Designing an antibody against a VPA1267 family protein

The target is a VPA1267 family protein from Pseudomonadota, or possibly one domain of it. Its binding site is mostly helical, with hydrophobic side chains flanked by charged ones.

Target sequence: MANGRQLSRENFETFLVWMASKSDQDFQSLESRGVLSRTKVSRECGFSKSSLDQNPHIKKALRTLESELRDRGVLPSLVKRS

Starting antibody Fv: VH: EVQLQQSGAELVRPGASVKLSCTASGFDSDDADMHWVKQRPEQGLEWIGRIIPFFGLIRYAPKFQDKATITADTSSNTAYLQLSSLTSEDTAVYYCTRSPLTPNPRFQYWGQGTTLTVSS VL: DIQMTQTTSSLSASLGDRVTISCRASQDVRYYLNWYQQKPDGTVKLLIYYISKLYSGVPSRFSGSGSGTDYSLTISNLEQEDIATYFCQQSRILPATFGGGTKVEIK

Co-folded model of the target and the binder:
Amino acid sequence: MANGRQLSRENFETFLVWMASKSDQDFQSLESRGVLSRTKVSRECGFSKSSLDQNPHIKKALRTLESELRDRGVLPSLVKRS
Amino acid sequence: EVQLQQSGAELVRPGASVKLSCTASGFDSDDADMHWVKQRPEQGLEWIGRIIPFFGLIRYAPKFQDKATITADTSSNTAYLQLSSLTSEDTAVYYCTRSPLTPNPRFQYWGQGTTLTVSS
Amino acid sequence: DIQMTQTTSSLSASLGDRVTISCRASQDVRYYLNWYQQKPDGTVKLLIYYISKLYSGVPSRFSGSGSGTDYSLTISNLEQEDIATYFCQQSRILPATFGGGTKVEIK
Repeated sequence: MANGRQLSRENFETFLVWMASKSDQDFQSLESRGVLSRTKVSRECGFSKSSLDQNPHIKKALRTLESELRDRGVLPSLVKRS
Repeated sequence: EVQLQQSGAELVRPGASVKLSCTASGFDSDDADMHWVKQRPEQGLEWIGRIIPFFGLIRYAPKFQDKATITADTSSNTAYLQLSSLTSEDTAVYYCTRSPLTPNPRFQYWGQGTTLTVSS
Repeated sequence: DIQMTQTTSSLSASLGDRVTISCRASQDVRYYLNWYQQKPDGTVKLLIYYISKLYSGVPSRFSGSGSGTDYSLTISNLEQEDIATYFCQQSRILPATFGGGTKVEIK
């Protein structure tokens, strides 16, 4: 049984490979309500949604990815007027 | 302010090993990769490899797999490049550089470079 | 590996000229094409990423364009401080690879 740090490292490495495999069209197909669907992302990466949601490094990398996708128009803006 | 400070110039003999260092300031260590790039006048820029310091995840260019060893010390925000079995082909300027954590790096910050001279 | 080729190793231009530097990839790099400036003192800075996005603090006289395998960097109004060597770099597939560089000099 892998320890939590080893599993976290393996999931993060899987997530990096997953990101590299995707085109902008692929990311658009994963869009839901202005973000990438965490359910679809975790399913495609082959680990639980809980593992994705509890991994602070994956969460940060995913937010960075979403920001970059918004900057080039792949995801819609989330900015609202005050 | 983000800065990368590299160790000083090295003059070494063939067959020796050398360890170069790169210390980052103003960085969150979880937010970026550390990369190493070799520059020779006639050969241009060659990517050596990178480390993701928090996980110790390392990737090398195939050309450098048996030449280079990349390590990091997260407590001091320092990455290292060790070069072994030095030859005249290793004479170059070596840069450290950082990219956002992404599979498709863009080198946003560069150190000043370290000159390595391998001479008998 | 993806080979990056800059066939022009050096060029001379006058102040105020429009300068275009070409870069060719051995295969499609999609939008993972970046440009760097290396000053004579060795200082390296990112100019452009994702083909055409200006990095923070880069003057608007710099622009990038291209698609597929053919890319270019344009300096719309050459200034003295633009004397440097310019490198393209792809990051679609590791290892990251660089063009051979194009040195820009004043006539």

All structures and outcomes here are computed rather than measured, so every effect on binding is a prediction. Numbering is sequential along each chain, not by an antibody scheme, and binder residues are marked heavy or light.

At the start, CDR-H2 lies against target Ser8, Arg9, Phe12, Glu13 and His57, while CDR-H1 meets target Lys60. CDR-H3 reaches target Phe12, Met19, Ala20 and Glu68, and the light chain contacts target Asp24, Glu68, Asp71 and Arg72.

1. What do heavy Phe55→Leu and Leu57→Ile do in CDR-H2? Result: The pair comes out behind the start in the prediction and is dropped. Heavy Phe55 rests against target Ser8, Arg9, Phe12 and His57, and heavy Leu57 against target Arg9 and Glu13. The variant cannot be placed reliably on the target. Leucine may cover too little of the surface under the ring, but the two replacements are not separated here.

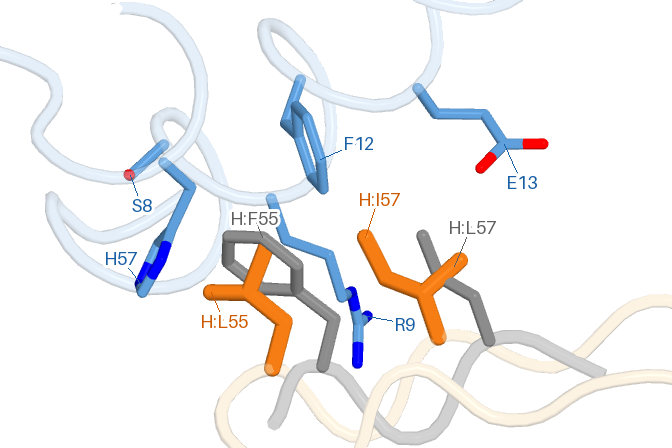
Heavy Phe55→Leu and Leu57→Ile near target Arg9, Phe12, Glu13 and His57, with old side chains gray, new ones orange and target residues blue. The close-ups each come from a single predicted structure, whose polar contacts are dashed; the discussion ignores those that don't recur across predictions.

2. How does heavy Leu101→Ile fare in CDR-H3? Result: It comes out ahead in the prediction and becomes the working design. Both side chains lean on target Phe12, and elsewhere heavy Phe54 gains a backbone hydrogen bond to target Arg5. Isoleucine branches closer to the backbone, which may adjust how the loops sit while preserving the hydrophobic contact.

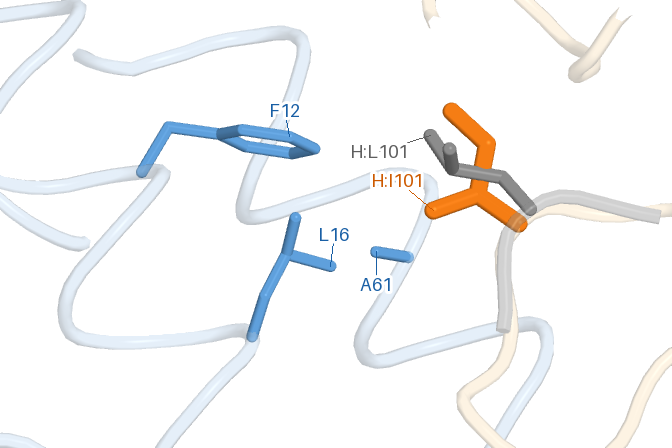
Heavy Leu101→Ile with target Phe12, Leu16 and Ala61.

3. What follows from adding a hydroxyl through heavy Phe55→Tyr? Result: The prediction puts this replacement ahead, and it is carried forward. Tyrosine keeps the ring's contacts with target Ser8, Arg9, Phe12 and His57, along with a backbone hydrogen bond to target Arg9. It also forms a hydrogen bond to target Asn55. The likely benefit is a polar contact gained without giving up packing.

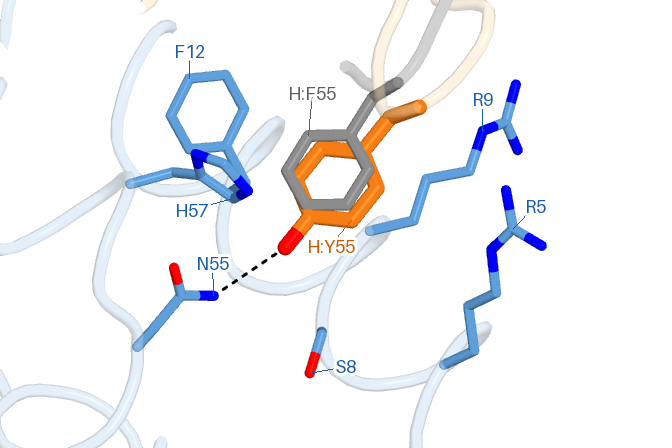
Heavy Phe55→Tyr among target Arg9, Phe12, Asn55 and His57.

4. What happens with heavy Asp30→Trp in CDR-H1 and heavy Tyr55→Glu? Result: They come out far behind in the prediction, and the working design stands. Heavy Asp30 has no stable target contact, whereas heavy Tyr55 both packs and forms hydrogen bonds. The variant has no dependable modelled position. Trading the ring for a flexible acid is a plausible cause, though the tryptophan may contribute.

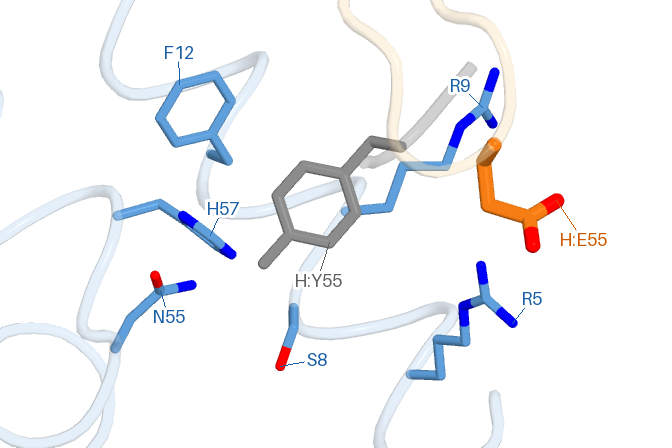
Heavy Tyr55→Glu, laid onto the earlier design's pose, near target Arg9, Phe12 and His57.

5. How do heavy Asp31→Lys, Tyr55→Asp and Gly56→Leu fare together? Result: This variant falls far behind in the prediction and is discarded. In CDR-H1, heavy Asp31 hydrogen-bonds to target His57 and lies against target Lys60, while heavy Gly56 in CDR-H2 grazes target Arg9. The new contacts are uncertain. Repulsion between lysines, loss of the tyrosine ring and crowding where glycine sat could each matter.

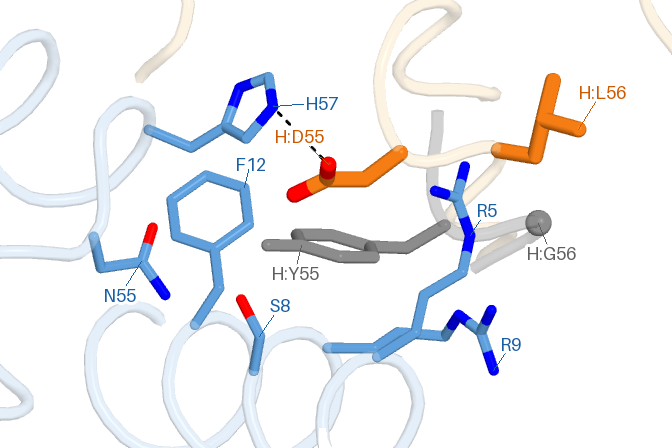
Heavy Tyr55→Asp and Gly56→Leu beside target Arg9, Phe12 and His57.

6. What comes of heavy Leu57→Ile with light Tyr32→Leu and Lys53→Arg? Result: The combination comes out behind in the prediction and is not kept. Heavy Ile57 retains leucine's contacts with target Arg9, Phe12 and Glu13. In CDR-L2, light Arg53 keeps the packing and salt bridge with target Asp71 and adds a hydrogen bond to its backbone. In CDR-L1, light Leu32 loses tyrosine's faint contact with target Arg72. An added hydrogen bond evidently does not guarantee a predicted gain.

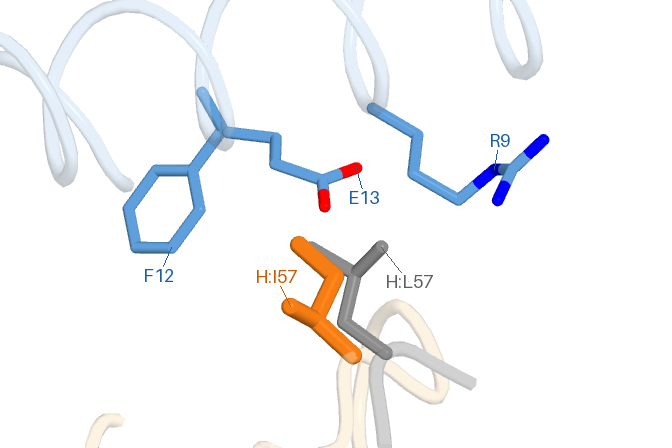
Heavy Leu57→Ile beside target Arg9, Phe12 and Glu13.

7. What does light Tyr32→Leu do alone? Result: It lands behind in the prediction, so tyrosine stays. The glancing contact with target Arg72 again disappears, and this replacement could account for round 6. Tyrosine may suit a neighbouring arginine better than leucine does, although so faint a contact explains little.

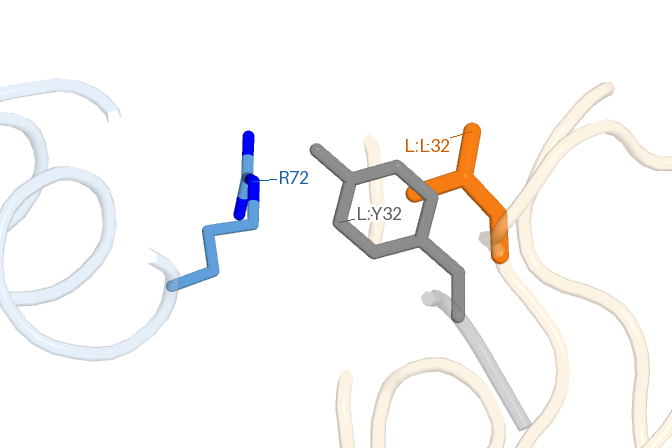
Light Tyr32→Leu with target Arg72.

8. What is the effect of heavy Asp31→Tyr, Tyr55→His and Ile101→Tyr? Result: The prediction places the trio far behind, and none is adopted. The original residues engage target His57, Lys60 and the surface around Phe12, but the variant finds no reliable placement. Histidine's smaller, more polar ring may be a poor substitute for tyrosine, or the new tyrosines may crowd the interface.

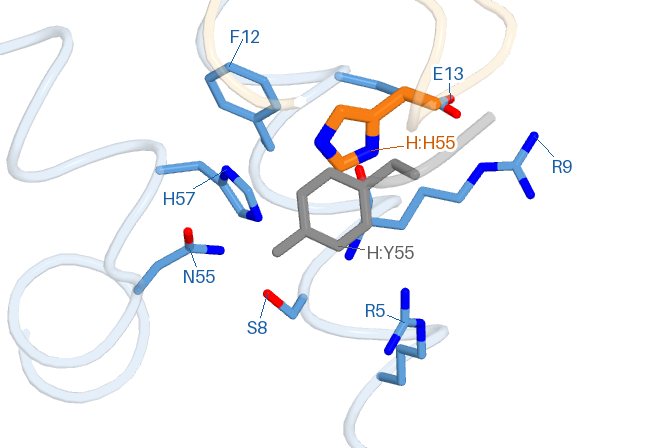
Heavy Tyr55→His among target Arg9, Phe12, Asn55 and His57.

9. Where do heavy Arg50→Glu, Tyr55→Asn and Pro103→Arg lead? Result: They come out far behind in the prediction and are set aside. Heavy Arg50 in CDR-H2 only brushes target Leu16, while heavy Pro103 in CDR-H3 sits against target Met19 and Ala20. No trustworthy contacts emerge for the variant. Arginine seems ill suited to that nonpolar patch, but the charge reversal and the lost ring are also possible causes.

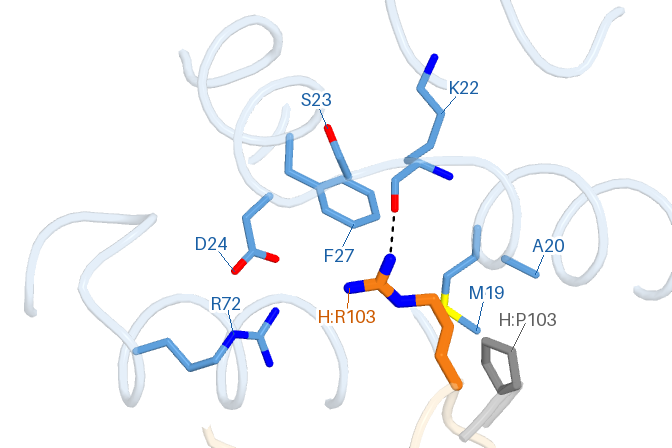
Heavy Pro103→Arg near target Met19, Ala20 and Asp24.

10. What does heavy Leu57→Ile do by itself? Result: It comes out about level in the prediction, and the working design keeps leucine. Isoleucine still meets target Phe12 and Glu13 but no longer rests against target Arg9. Either isomer seems acceptable here, which points to heavy Phe55→Leu as the likelier cause in round 1.

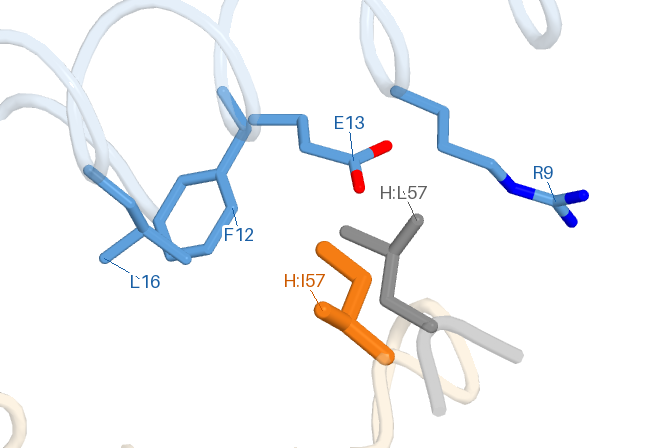
Heavy Leu57→Ile with target Arg9, Phe12, Glu13 and Leu16.

11. How does the design respond to heavy Leu57→Pro and light Tyr32→Phe? Result: It drops far behind in the prediction, and neither is kept. Beforehand, heavy Leu57 covers target Arg9, Phe12 and Glu13, and light Tyr32 skims target Arg72. Afterwards, the arrangement of the complex is uncertain. Proline may distort CDR-H2, and losing the tyrosine hydroxyl could also carry a cost.

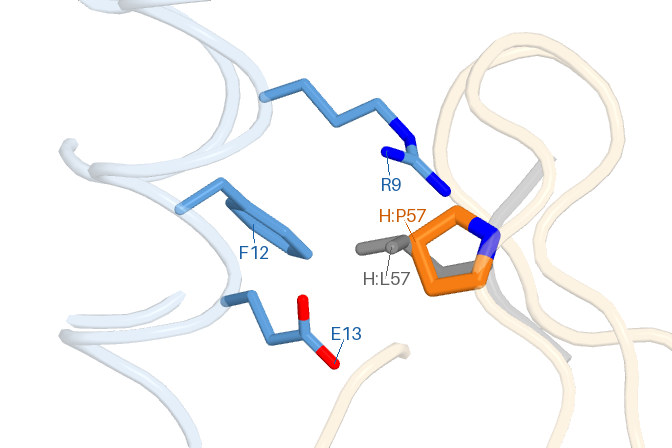
Heavy Leu57→Pro, laid onto the earlier design's pose, beside target Arg9, Phe12 and Glu13.

12. What follows from heavy Arg106→His in CDR-H3? Result: The prediction is roughly unchanged, and arginine stays. The salt bridge to target Glu68 disappears, and histidine finds no lasting partner. Elsewhere, heavy Tyr55 gains a hydrogen bond to target His57, while heavy Leu57 loses its packing against target Phe12. These shifts may cancel, or the salt bridge may contribute little.

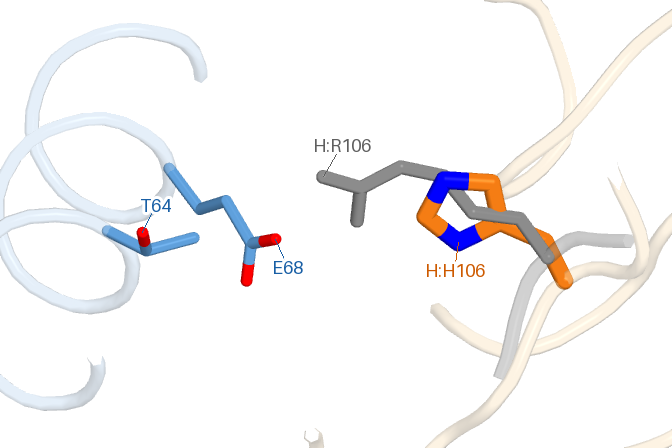
Heavy Arg106→His near target Thr64 and Glu68.

13. What about heavy Tyr55→Val with light Lys53→Leu? Result: The pair finishes far behind in the prediction and is dropped. Valine lacks the ring and hydroxyl that reach target Phe12 and Asn55, and leucine cannot reproduce lysine's salt bridge to target Asp71. Either loss could matter, and the variant's placement is too uncertain to tell them apart.

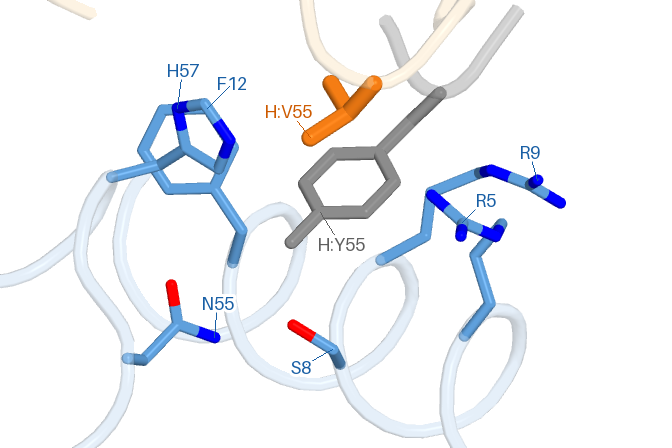
Heavy Tyr55→Val among target Arg9, Phe12, Asn55 and His57.

14. What do heavy Ser29→Asp, Leu57→Ile and Asn104→His do together? Result: They come out ahead in the prediction, and all enter the working design. In CDR-H1, where serine had no stable contact, heavy Asp29 packs against target Lys60 and forms a salt bridge with it. Heavy Ile57 keeps leucine's contacts. In CDR-H3, heavy His104 brushes target Met19 and Ala20, where asparagine had no regular partner. The new charge pair is an attractive explanation, but it is not tested alone.

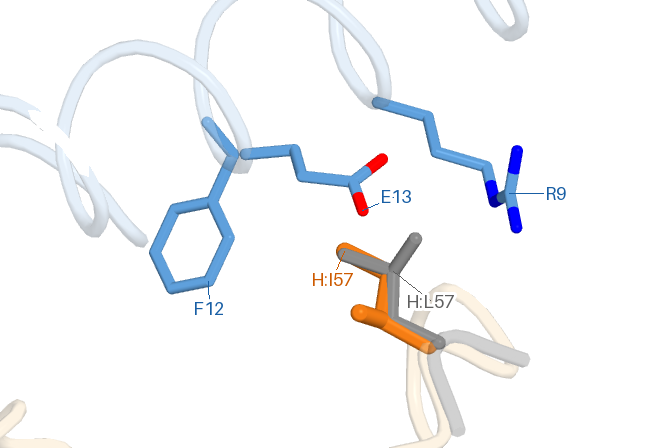
Heavy Leu57→Ile alongside target Arg9, Phe12 and Glu13.

15. How do heavy Asp29→Gly, heavy Phe54→Leu and light Tyr32→Arg fare? Result: The prediction puts them far behind, leaving the working design intact. Glycine gives up the salt bridge to target Lys60, and heavy Asp31 also stops packing there. In CDR-H2, heavy Leu54 keeps the contact with target His57 but loses target Phe12. Light Tyr32, by now hydrogen-bonded to target Arg72, gives way to a positive charge close to that arginine. Lost attraction, reduced packing and repulsion may all contribute.

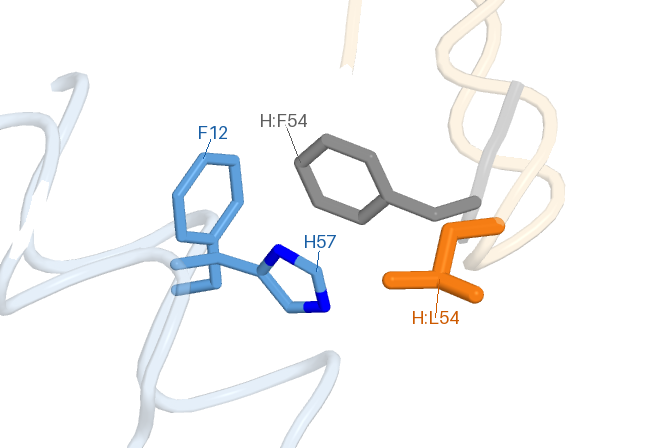
Heavy Phe54→Leu with target Phe12 and His57.

16. What happens with light Tyr31→Met in CDR-L1 and light Tyr50→Asn in CDR-L2? Result: The variant comes out behind in the prediction and is not retained. Methionine rests against target Arg72 as tyrosine does. Light Asn50, however, scarcely reaches target Glu68, where tyrosine supplies both packing and a hydrogen bond. Heavy Asp29 also loses its packing against target Lys60. Asparagine may simply be too short, though its effect is not isolated.

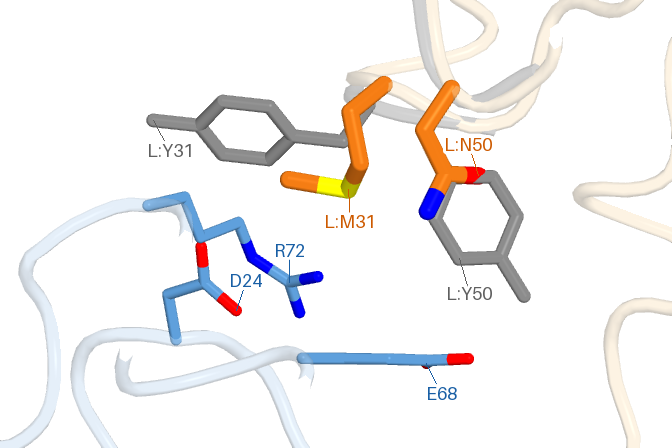
Light Tyr31→Met and Tyr50→Asn near target Asp24, Glu68 and Arg72.

17. What does heavy Tyr55→Asp do alone? Result: It falls far behind in the prediction, so tyrosine remains. Aspartate touches only target Arg9, losing the hydrogen bonds and the packing against target Ser8, Phe12 and His57. Heavy Asp29 again stops packing against target Lys60. This single replacement suggests that the site needs a broad ring, and that a nearby arginine is not enough to make an acid suitable.

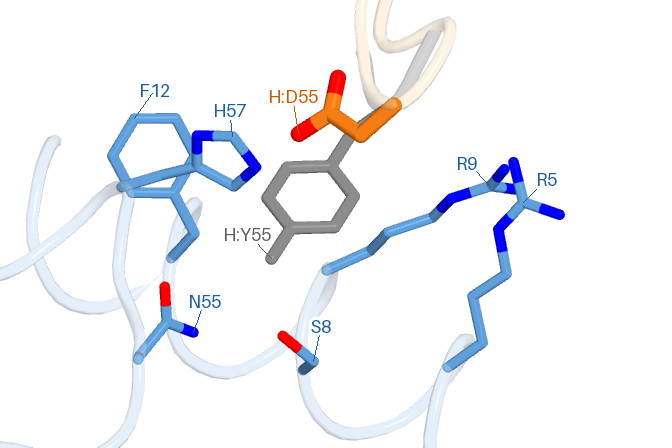
Heavy Tyr55→Asp among target Ser8, Arg9, Phe12 and His57.

18. What comes of heavy Ile58→Thr in CDR-H2 and light Tyr31→Pro? Result: The pair comes out ahead in the prediction, and both are carried forward. Neither residue at heavy position 58 holds a target contact, and light Pro31 lies against target Arg72 as tyrosine does. The contacts do not explain the gain. Proline might steady CDR-L1, but neither replacement can be credited alone.

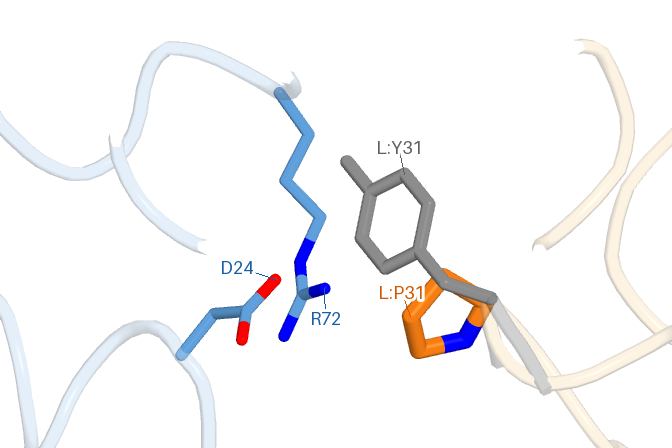
Light Tyr31→Pro with target Asp24 and Arg72.

The working design after round 18 is the best overall and comes out far ahead of the start in the prediction, with a confidently modelled interface. It carries heavy Ser29→Asp, Phe55→Tyr, Leu57→Ile, Ile58→Thr, Leu101→Ile and Asn104→His, plus light Tyr31→Pro.

Final sequence: VH: EVQLQQSGAELVRPGASVKLSCTASGFDDDDADMHWVKQRPEQGLEWIGRIIPFYGITRYAPKFQDKATITADTSSNTAYLQLSSLTSEDTAVYYCTRSPITPHPRFQYWGQGTTLTVSS VL: DIQMTQTTSSLSASLGDRVTISCRASQDVRPYLNWYQQKPDGTVKLLIYYISKLYSGVPSRFSGSGSGTDYSLTISNLEQEDIATYFCQQSRILPATFGGGTKVEIK

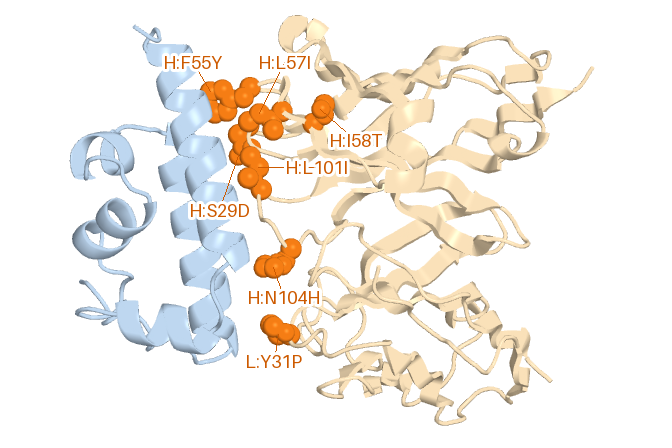
The whole final complex, with the target pale blue, the binder pale orange and side chains that differ from the start as orange spheres.

The predictions favor a hydrophobic cluster around target Phe12, built from heavy Ile52, Phe54, Tyr55 and Ile101. The clearest preference is for a large aromatic ring at heavy position 55, ideally tyrosine, which also reaches target Asn55. Isoleucine is preferred to leucine at heavy position 101, while either serves at heavy position 57. Heavy Pro103 covers the nonpolar patch at target Met19 and Ala20.

Around this core, the favored design places heavy Asp29 and Asp31 near target Lys60, light Tyr50 against target Glu68, and light Pro31 and Tyr32 against target Arg72. Of these, only light Tyr32 is supported by a single replacement. The salt bridge from heavy Arg106 appears dispensable.

The predictions argue directly against aspartate at heavy position 55 and leucine at light position 32. More tentatively, because the evidence comes from combined replacements, they discourage other smaller side chains at heavy positions 54 and 55, proline at heavy position 57, and positive charges facing target Lys60 or Arg72.